# Editing a nanobody against ParE toxin, one residue at a time

The target is a ParE toxin from Microbacteriaceae: MTYRVTYSPEAQQQLTDIFLWVANQRSSEAAERFVLSVYDFCDSLSTFPHRGIARDDLYPEMRTLGFRRRVMIAFIISEREVKIYGVYYGGRDHEGLIKNTLPDGGS

The starting binder is a 117-residue nanobody: QLQLVESGGGLVQAGGSMRLSCAASGSIIGNLIGWHRQAPGKQRELVAAINDESTAYDDSVKGRFTISRDNTKNTVYLQMNSLKVEDTAVYYCARFVLQDGLITYYWGQGTQVTVSS

Structure prediction before any mutation:
């Protein structure tokens, strides 16, 4: 079974911010390679989506999965879809960021 | 697509200043836009980039160049101070699109900057 991997507008913006941060620290070529590697990693969820840690404490049905020690992917698995709601870079507290970037559960 | 037109290039003496403009055909809000340059015989390299929240600079221009934007004029600027001969290049404005596993660049036509000693 193959799931379609999609990205929220916020997740796309976070990837753009990560691009800028990496480009500032290293180079535009390094930033491009890094962002493409994040995309490739997220695409692997299309065939193996039930990975990472269940985080219903943050948001119903939320899962988080680490990539290269510095990236955390927040996503929800539904019928035939894996939706990426967040891409977080660094070791910062992601819990507050996750709650702030998601829609209200009952609305 | 958003069209980008660069202007403001020319000849300047080393130590001088110059401001480049990148006029967009529509809103720049929500877009990642940057300046790249290409010197003769070299690959195009990022100089500076800006989005709604942040800026980034290549190490070689930090402290000398400033990227900024005016959302009401849909224009991105590159203020270049303390110019050096090695800053001589064609400067390109570009919009970067990161979506659905792809990175796509939309380039302007470029403007020549020549720094004489």
């Amino acid at each position: 079974m193959t799931y379609r991997v999609t990205y929220s507008p916020e997740a796309q913006q976070q990837l753009t911010d990560i691009f800028l941060w990496v480009a500032n620290q290293r180079s535009s070529e390094a930033a491009e390679r890094f962002v493409l590697s994040v995309y490739d990693f997220c695409d692997s969820l299309s065939t193996f989506p039930h990975r990472g840690i269940a985080r219903d404490d943050l948001y119903p049905e939320m899962r988080t999965l680490g990539f290269r020690r510095r990236v955390m992917i927040a996503f929800i698995i539904s019928e035939r879809e894996v939706k990426i709601y967040g891409v977080y870079y660094g070791g910062r507290d992601h819990e507050g960021l996750i709650k702030n970037t998601l829609p209200d559960g009952g609305s | 697509q958003l069209q980008l037109v660069e202007s403001g290039g020319g000849l300047v003496q080393a130590g001088g200043s110059m401001r480049l403009s990148c006029a967009a055909s529509g809103s720049i809000i929500g877009n990642l836009i940057g300046w790249h340059r290409q010197a003769p015989g070299k690959q195009r390299e990022l100089v500076a980039a800006i989005n709604d929240e942040s800026t980034a600079y290549d190490d070689s221009v930090k402290g000398r160049f400033t990227i900024s934007r005016d959302n009401t004029k849909n224009t991105v600027y590159l203020q270049m101070n303390s110019l050096k001969v090695e800053d001589t290049a064609v400067y390109y404005c570009a919009r970067f699109v990161l979506q659905d596993g792809l990175i796509t660049y939309y380039w302007g036509q470029g403007t020549q900057v020549t720094v004489s000693s």

The site is mostly helical. The binder's CDR1 and CDR2 loops cover the target from T16 to N24, while CDR3 lies across target F19, V35 and Y39. Numbering runs sequentially along each chain and follows no antibody scheme. Every structure and binding change here is a computational prediction, with no measurement behind it.

## 1. What happens when a CDR3 glycine becomes arginine?

G101→R ranks higher than the start. The glycine only grazes target L36 and Y39, whereas arginine forms salt bridges with target D40 and D43. Engaging this acidic patch probably explains the gain, and the variant becomes the current lead.

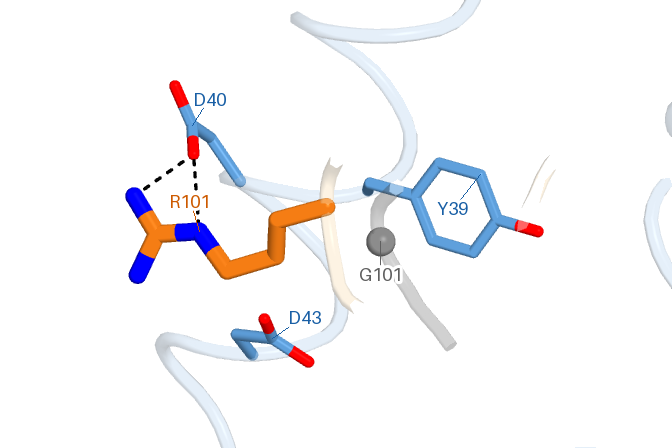
G101→R beside target Y39, D40 and D43, with the old side chain in gray, the new one in orange and target residues in blue. Each close-up shows one of several predicted models, with close polar atoms joined by dashes; a bond that most other predictions lack is treated as absent in the text.

## 2. What does a charge reversal in CDR2 do?

With E53→R, predicted affinity rises sharply. The glutamate sits loosely by target Q13 and D17, placing acid near acid. Arginine rests against both and forms salt bridges with target E10 and D17, likely turning repulsion into attraction. The current lead now carries G101→R + E53→R.

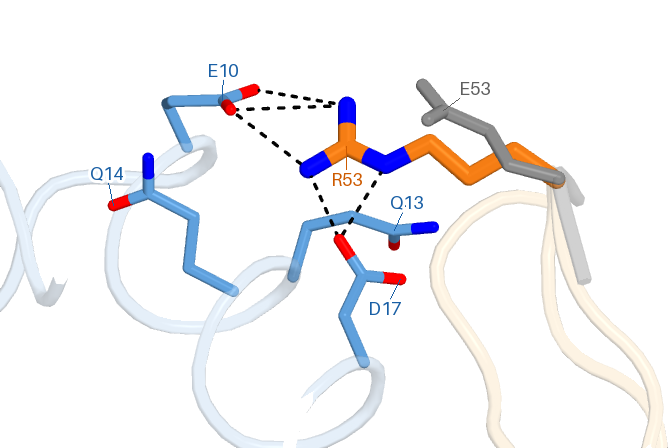
E53→R among target E10, Q13, Q14 and D17.

## 3. How does serine compare at position 101?

R101→S leaves predicted affinity about level. Serine replaces the salt bridges to target D40 and D43 with hydrogen bonds and leans on target Y39. This suggests that polar contact is enough here, even without a charge. The current lead keeps R101.

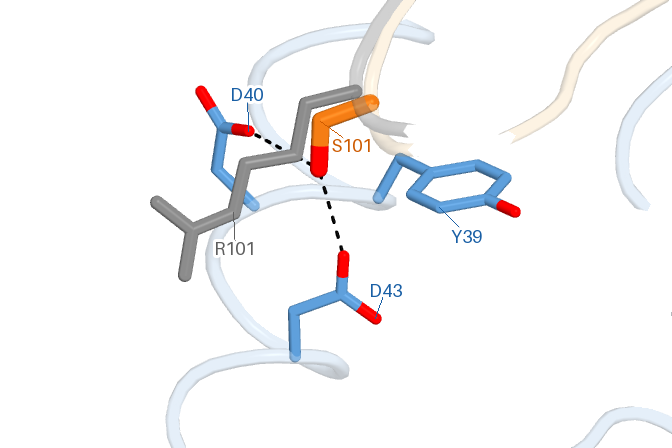
R101→S near target Y39, D40 and D43.

## 4. Does branching matter at position 102?

L102→I makes no real difference to the ranking. Either side chain at this CDR3 position only brushes target L36, so there seems little to gain or lose. Leucine stays.

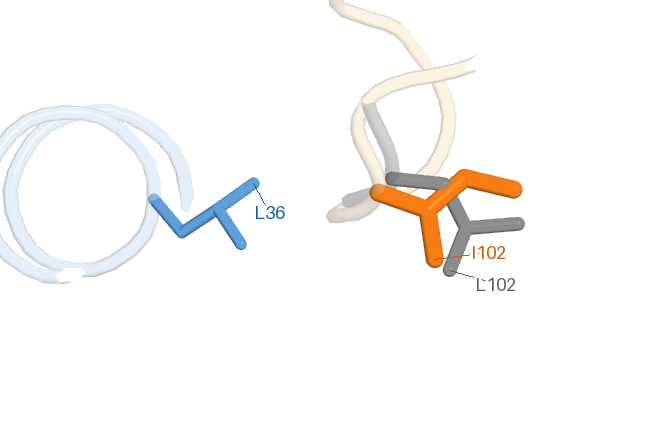
L102→I next to target L36.

## 5. How does tyrosine fare in CDR1?

The predicted effect of L32→Y is strongly negative. Leucine nestles against target T16, F19 and L20, while tyrosine trades F19 for D17. Nearby, binder N51 loses its hydrogen bond to target T16, and binder D52 and R53 lose contact with target Q13. The larger ring may fit poorly enough to disturb CDR2.

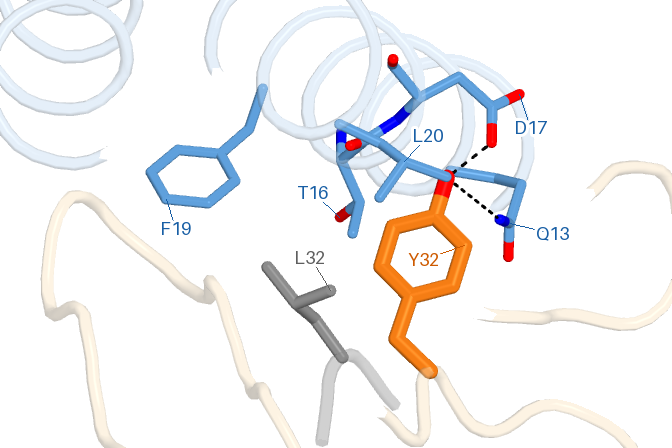
L32→Y with target Q13, T16, D17, F19 and L20.

## 6. What about tyrosine at position 53?

R53→Y ranks far lower than the current lead. Tyrosine cannot reproduce arginine's salt bridges to target E10 and D17, which is a plausible cause. The variant's placement on the target is too uncertain, however, to describe any new contacts.

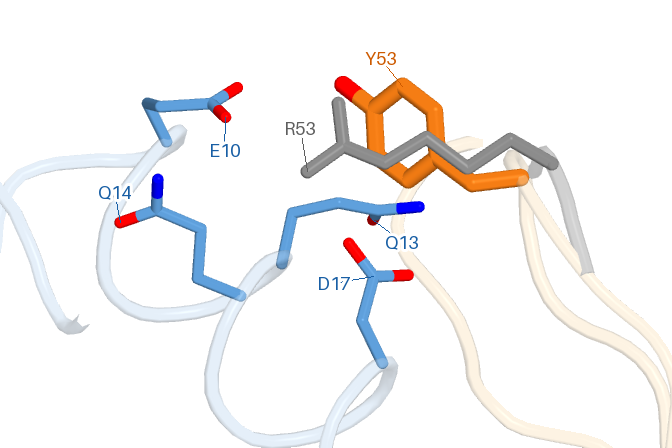
R53→Y, with the variant laid onto the earlier design's pose, near target E10, Q13, Q14 and D17.

## 7. Does histidine suit position 32?

Predicted affinity falls steeply with L32→H. Like tyrosine, histidine keeps target T16 and L20 but loses F19, and the same CDR2 contacts disappear. Together, these variants suggest that this largely hydrophobic spot prefers an aliphatic side chain to a ring bearing polar groups.

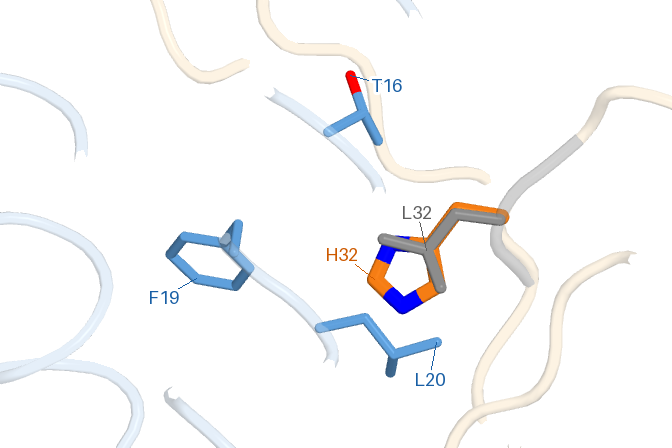
L32→H, with the old binder laid onto the new pose, beside target T16, F19 and L20.

## 8. What does a larger side chain do at position 49?

A49→F ranks much lower. This CDR2 alanine hardly reaches target L20, while phenylalanine presses on both F19 and L20. Although other contacts also form, binder N51 loses its hydrogen bond to target T16, and binder D52 and R53 come away from target Q13. The added bulk may push the loop out of position.

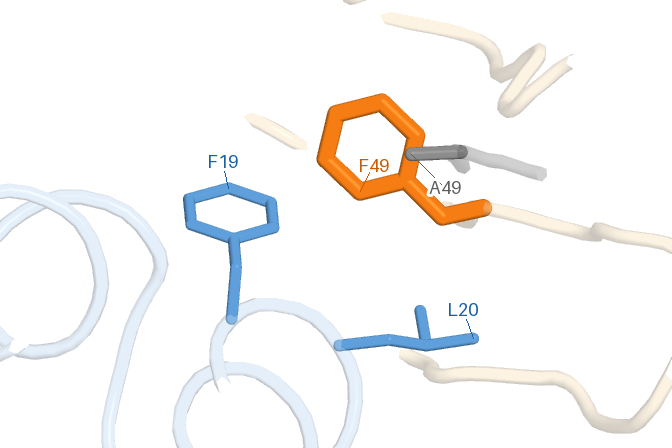
A49→F against target F19 and L20.

## 9. Can isoleucine stand in at position 98?

L98→I ranks about even with the current lead. Both CDR3 residues touch target V35, but isoleucine exchanges target T16 for packing and a backbone hydrogen bond with Y39. Binder R101 also stops packing against target D43. The changes appear to cancel, and leucine is retained.

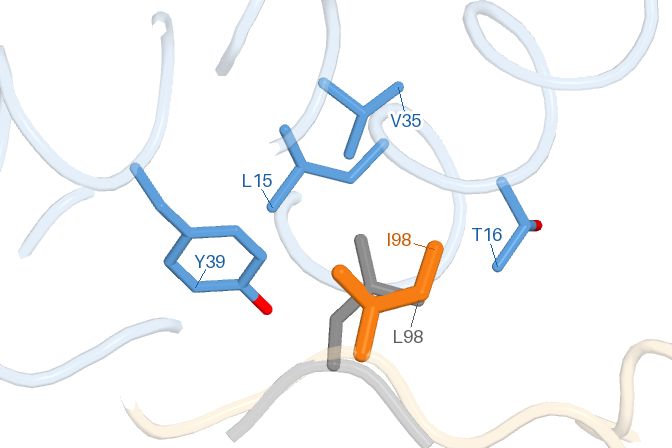
L98→I among target L15, T16, V35 and Y39.

## 10. How does proline behave at position 49?

A49→P has a negative predicted effect. Proline makes fuller contact than alanine, reaching target F19 and L20, but binder Y57 loses its backbone hydrogen bond to target N24. As with phenylalanine, extra packing seems to come at the expense of CDR2 geometry, so alanine stays.

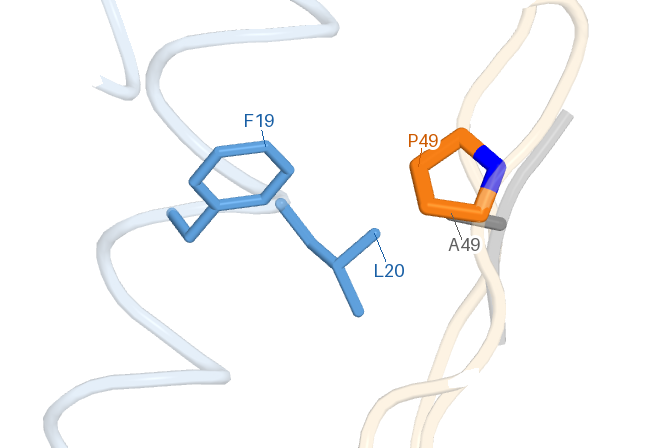
A49→P beside target F19 and L20.

## 11. What does an aromatic ring do at position 54?

Predicted affinity falls with S54→Y. The CDR2 serine touches target L20, and tyrosine adds D17. Meanwhile, target N24 loses its backbone hydrogen bond with binder T55 and meets binder A56 instead. The loop may have to shift to accommodate the rigid ring.

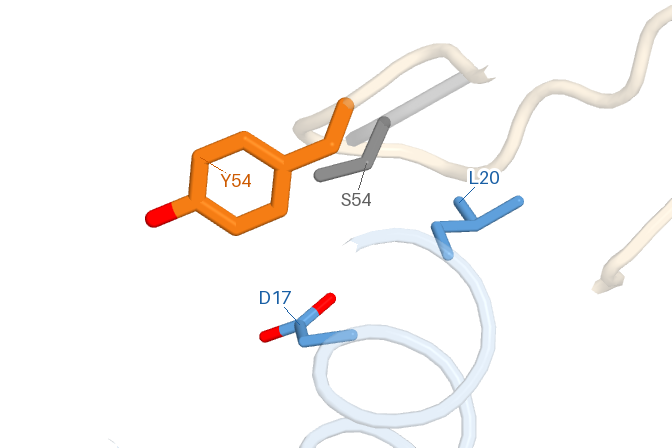
S54→Y near target D17 and L20.

## 12. And threonine at the same position?

The predicted effect of S54→T is neutral. Threonine lies against target L20 just as serine does, and its extra methyl group finds no new partner. The current lead is unchanged.

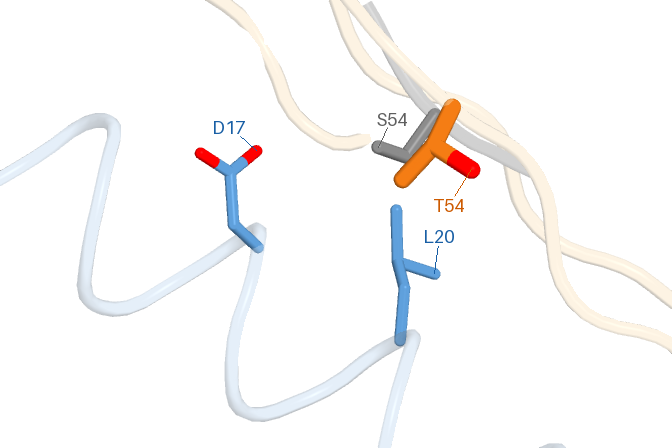
S54→T alongside target D17 and L20.

## 13. What does a charge reversal do at position 52?

D52→R ranks lower. Arginine keeps the aspartate's contact with target Q13 and adds a salt bridge to target E10. However, binder R53 loses its hold on target Q13, and binder T55 its backbone hydrogen bond to target N24. Since R53 already pairs with E10, a neighboring arginine may crowd CDR2 more than it helps.

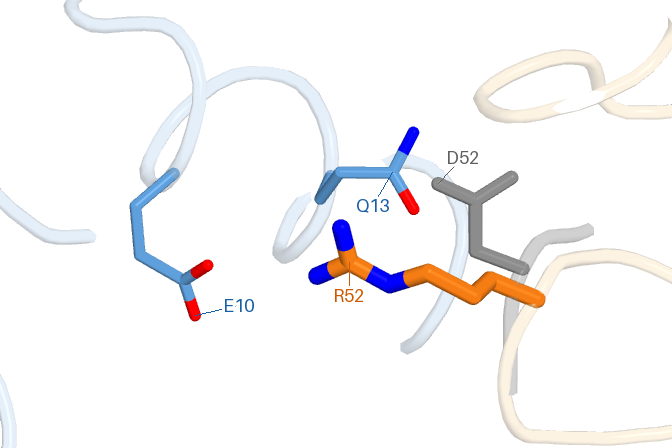
D52→R with target E10 and Q13.

## 14. How does methionine compare at position 54?

Predicted affinity holds roughly steady with S54→M. Methionine keeps serine's contact with target L20 and extends to D17 and W21, with no evident benefit. Its flexibility may explain why it is tolerated where tyrosine is not. Serine stays.

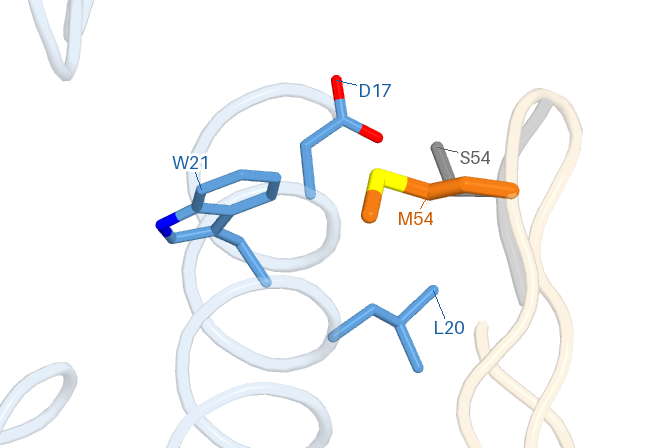
S54→M beside target D17, L20 and W21.

## 15. What happens without a side chain at position 51?

With N51→G, predicted affinity falls. This CDR2 asparagine hydrogen-bonds to target T16 and D17 and rests on L20, while glycine retains only a faint touch of L20. New packing elsewhere apparently cannot make up for the lost hydrogen bonds.

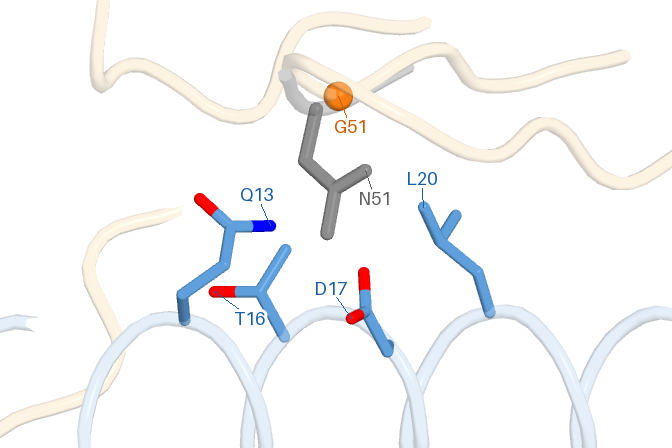
N51→G among target Q13, T16, D17 and L20.

## 16. What does a smaller side chain do at position 96?

F96→I ranks higher and becomes the current lead. The CDR3 phenylalanine sits against target F19, which isoleucine scarcely reaches, so the direct contact does not explain the gain. Elsewhere, binder L98 picks up target F19, and binder A56 picks up target A23 and N24, although binder D52 and T55 lose contacts. Removing the ring may let the surrounding residues settle closer.

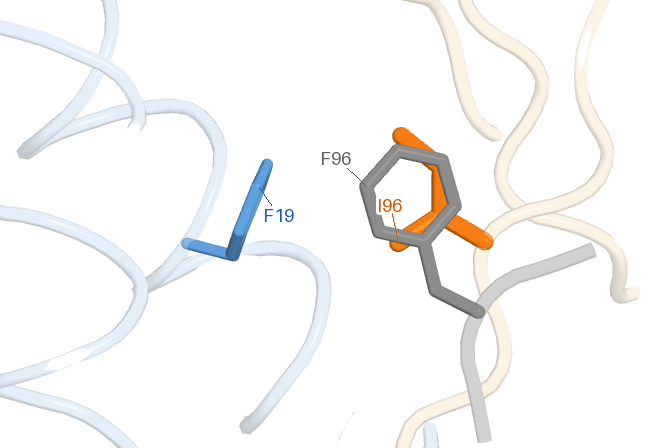
F96→I next to target F19.

## What does this target want from a binder?

The best design overall carries E53→R + F96→I + G101→R. It ranks far higher than the start, and its interface is predicted with confidence.

Its sequence is: QLQLVESGGGLVQAGGSMRLSCAASGSIIGNLIGWHRQAPGKQRELVAAINDRSTAYDDSVKGRFTISRDNTKNTVYLQMNSLKVEDTAVYYCARIVLQDRLITYYWGQGTQVTVSS

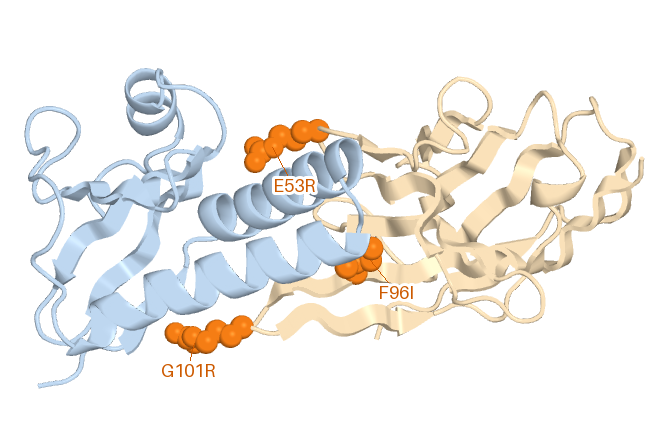
The final complex, with the target in pale blue, the binder in pale orange and the side chains that differ from the start as orange spheres.

The predictions favor a hydrophobic center flanked by partners for the target's acidic patches. On one flank, binder position 53 does best with arginine, which pairs with target E10 and D17, while binder N51 supplies hydrogen bonds to target T16 and D17. On the other, binder position 101 benefits from a polar side chain that reaches the area around target D43, and arginine and serine serve about equally.

In the center, the predictions favor moderately sized aliphatic residues in the binder: leucine at 32 against target T16, F19 and L20, isoleucine at 96, and leucine or isoleucine at 98. Binder I103 and Y57 also contribute contacts, though no variant tests them.

The binder edits to avoid are tyrosine or histidine at 32, phenylalanine or proline at 49, glycine at 51, arginine at 52, and tyrosine at 53 or 54. Several of these add contacts and still rank lower, so a new contact should be weighed against what it displaces, especially in CDR2.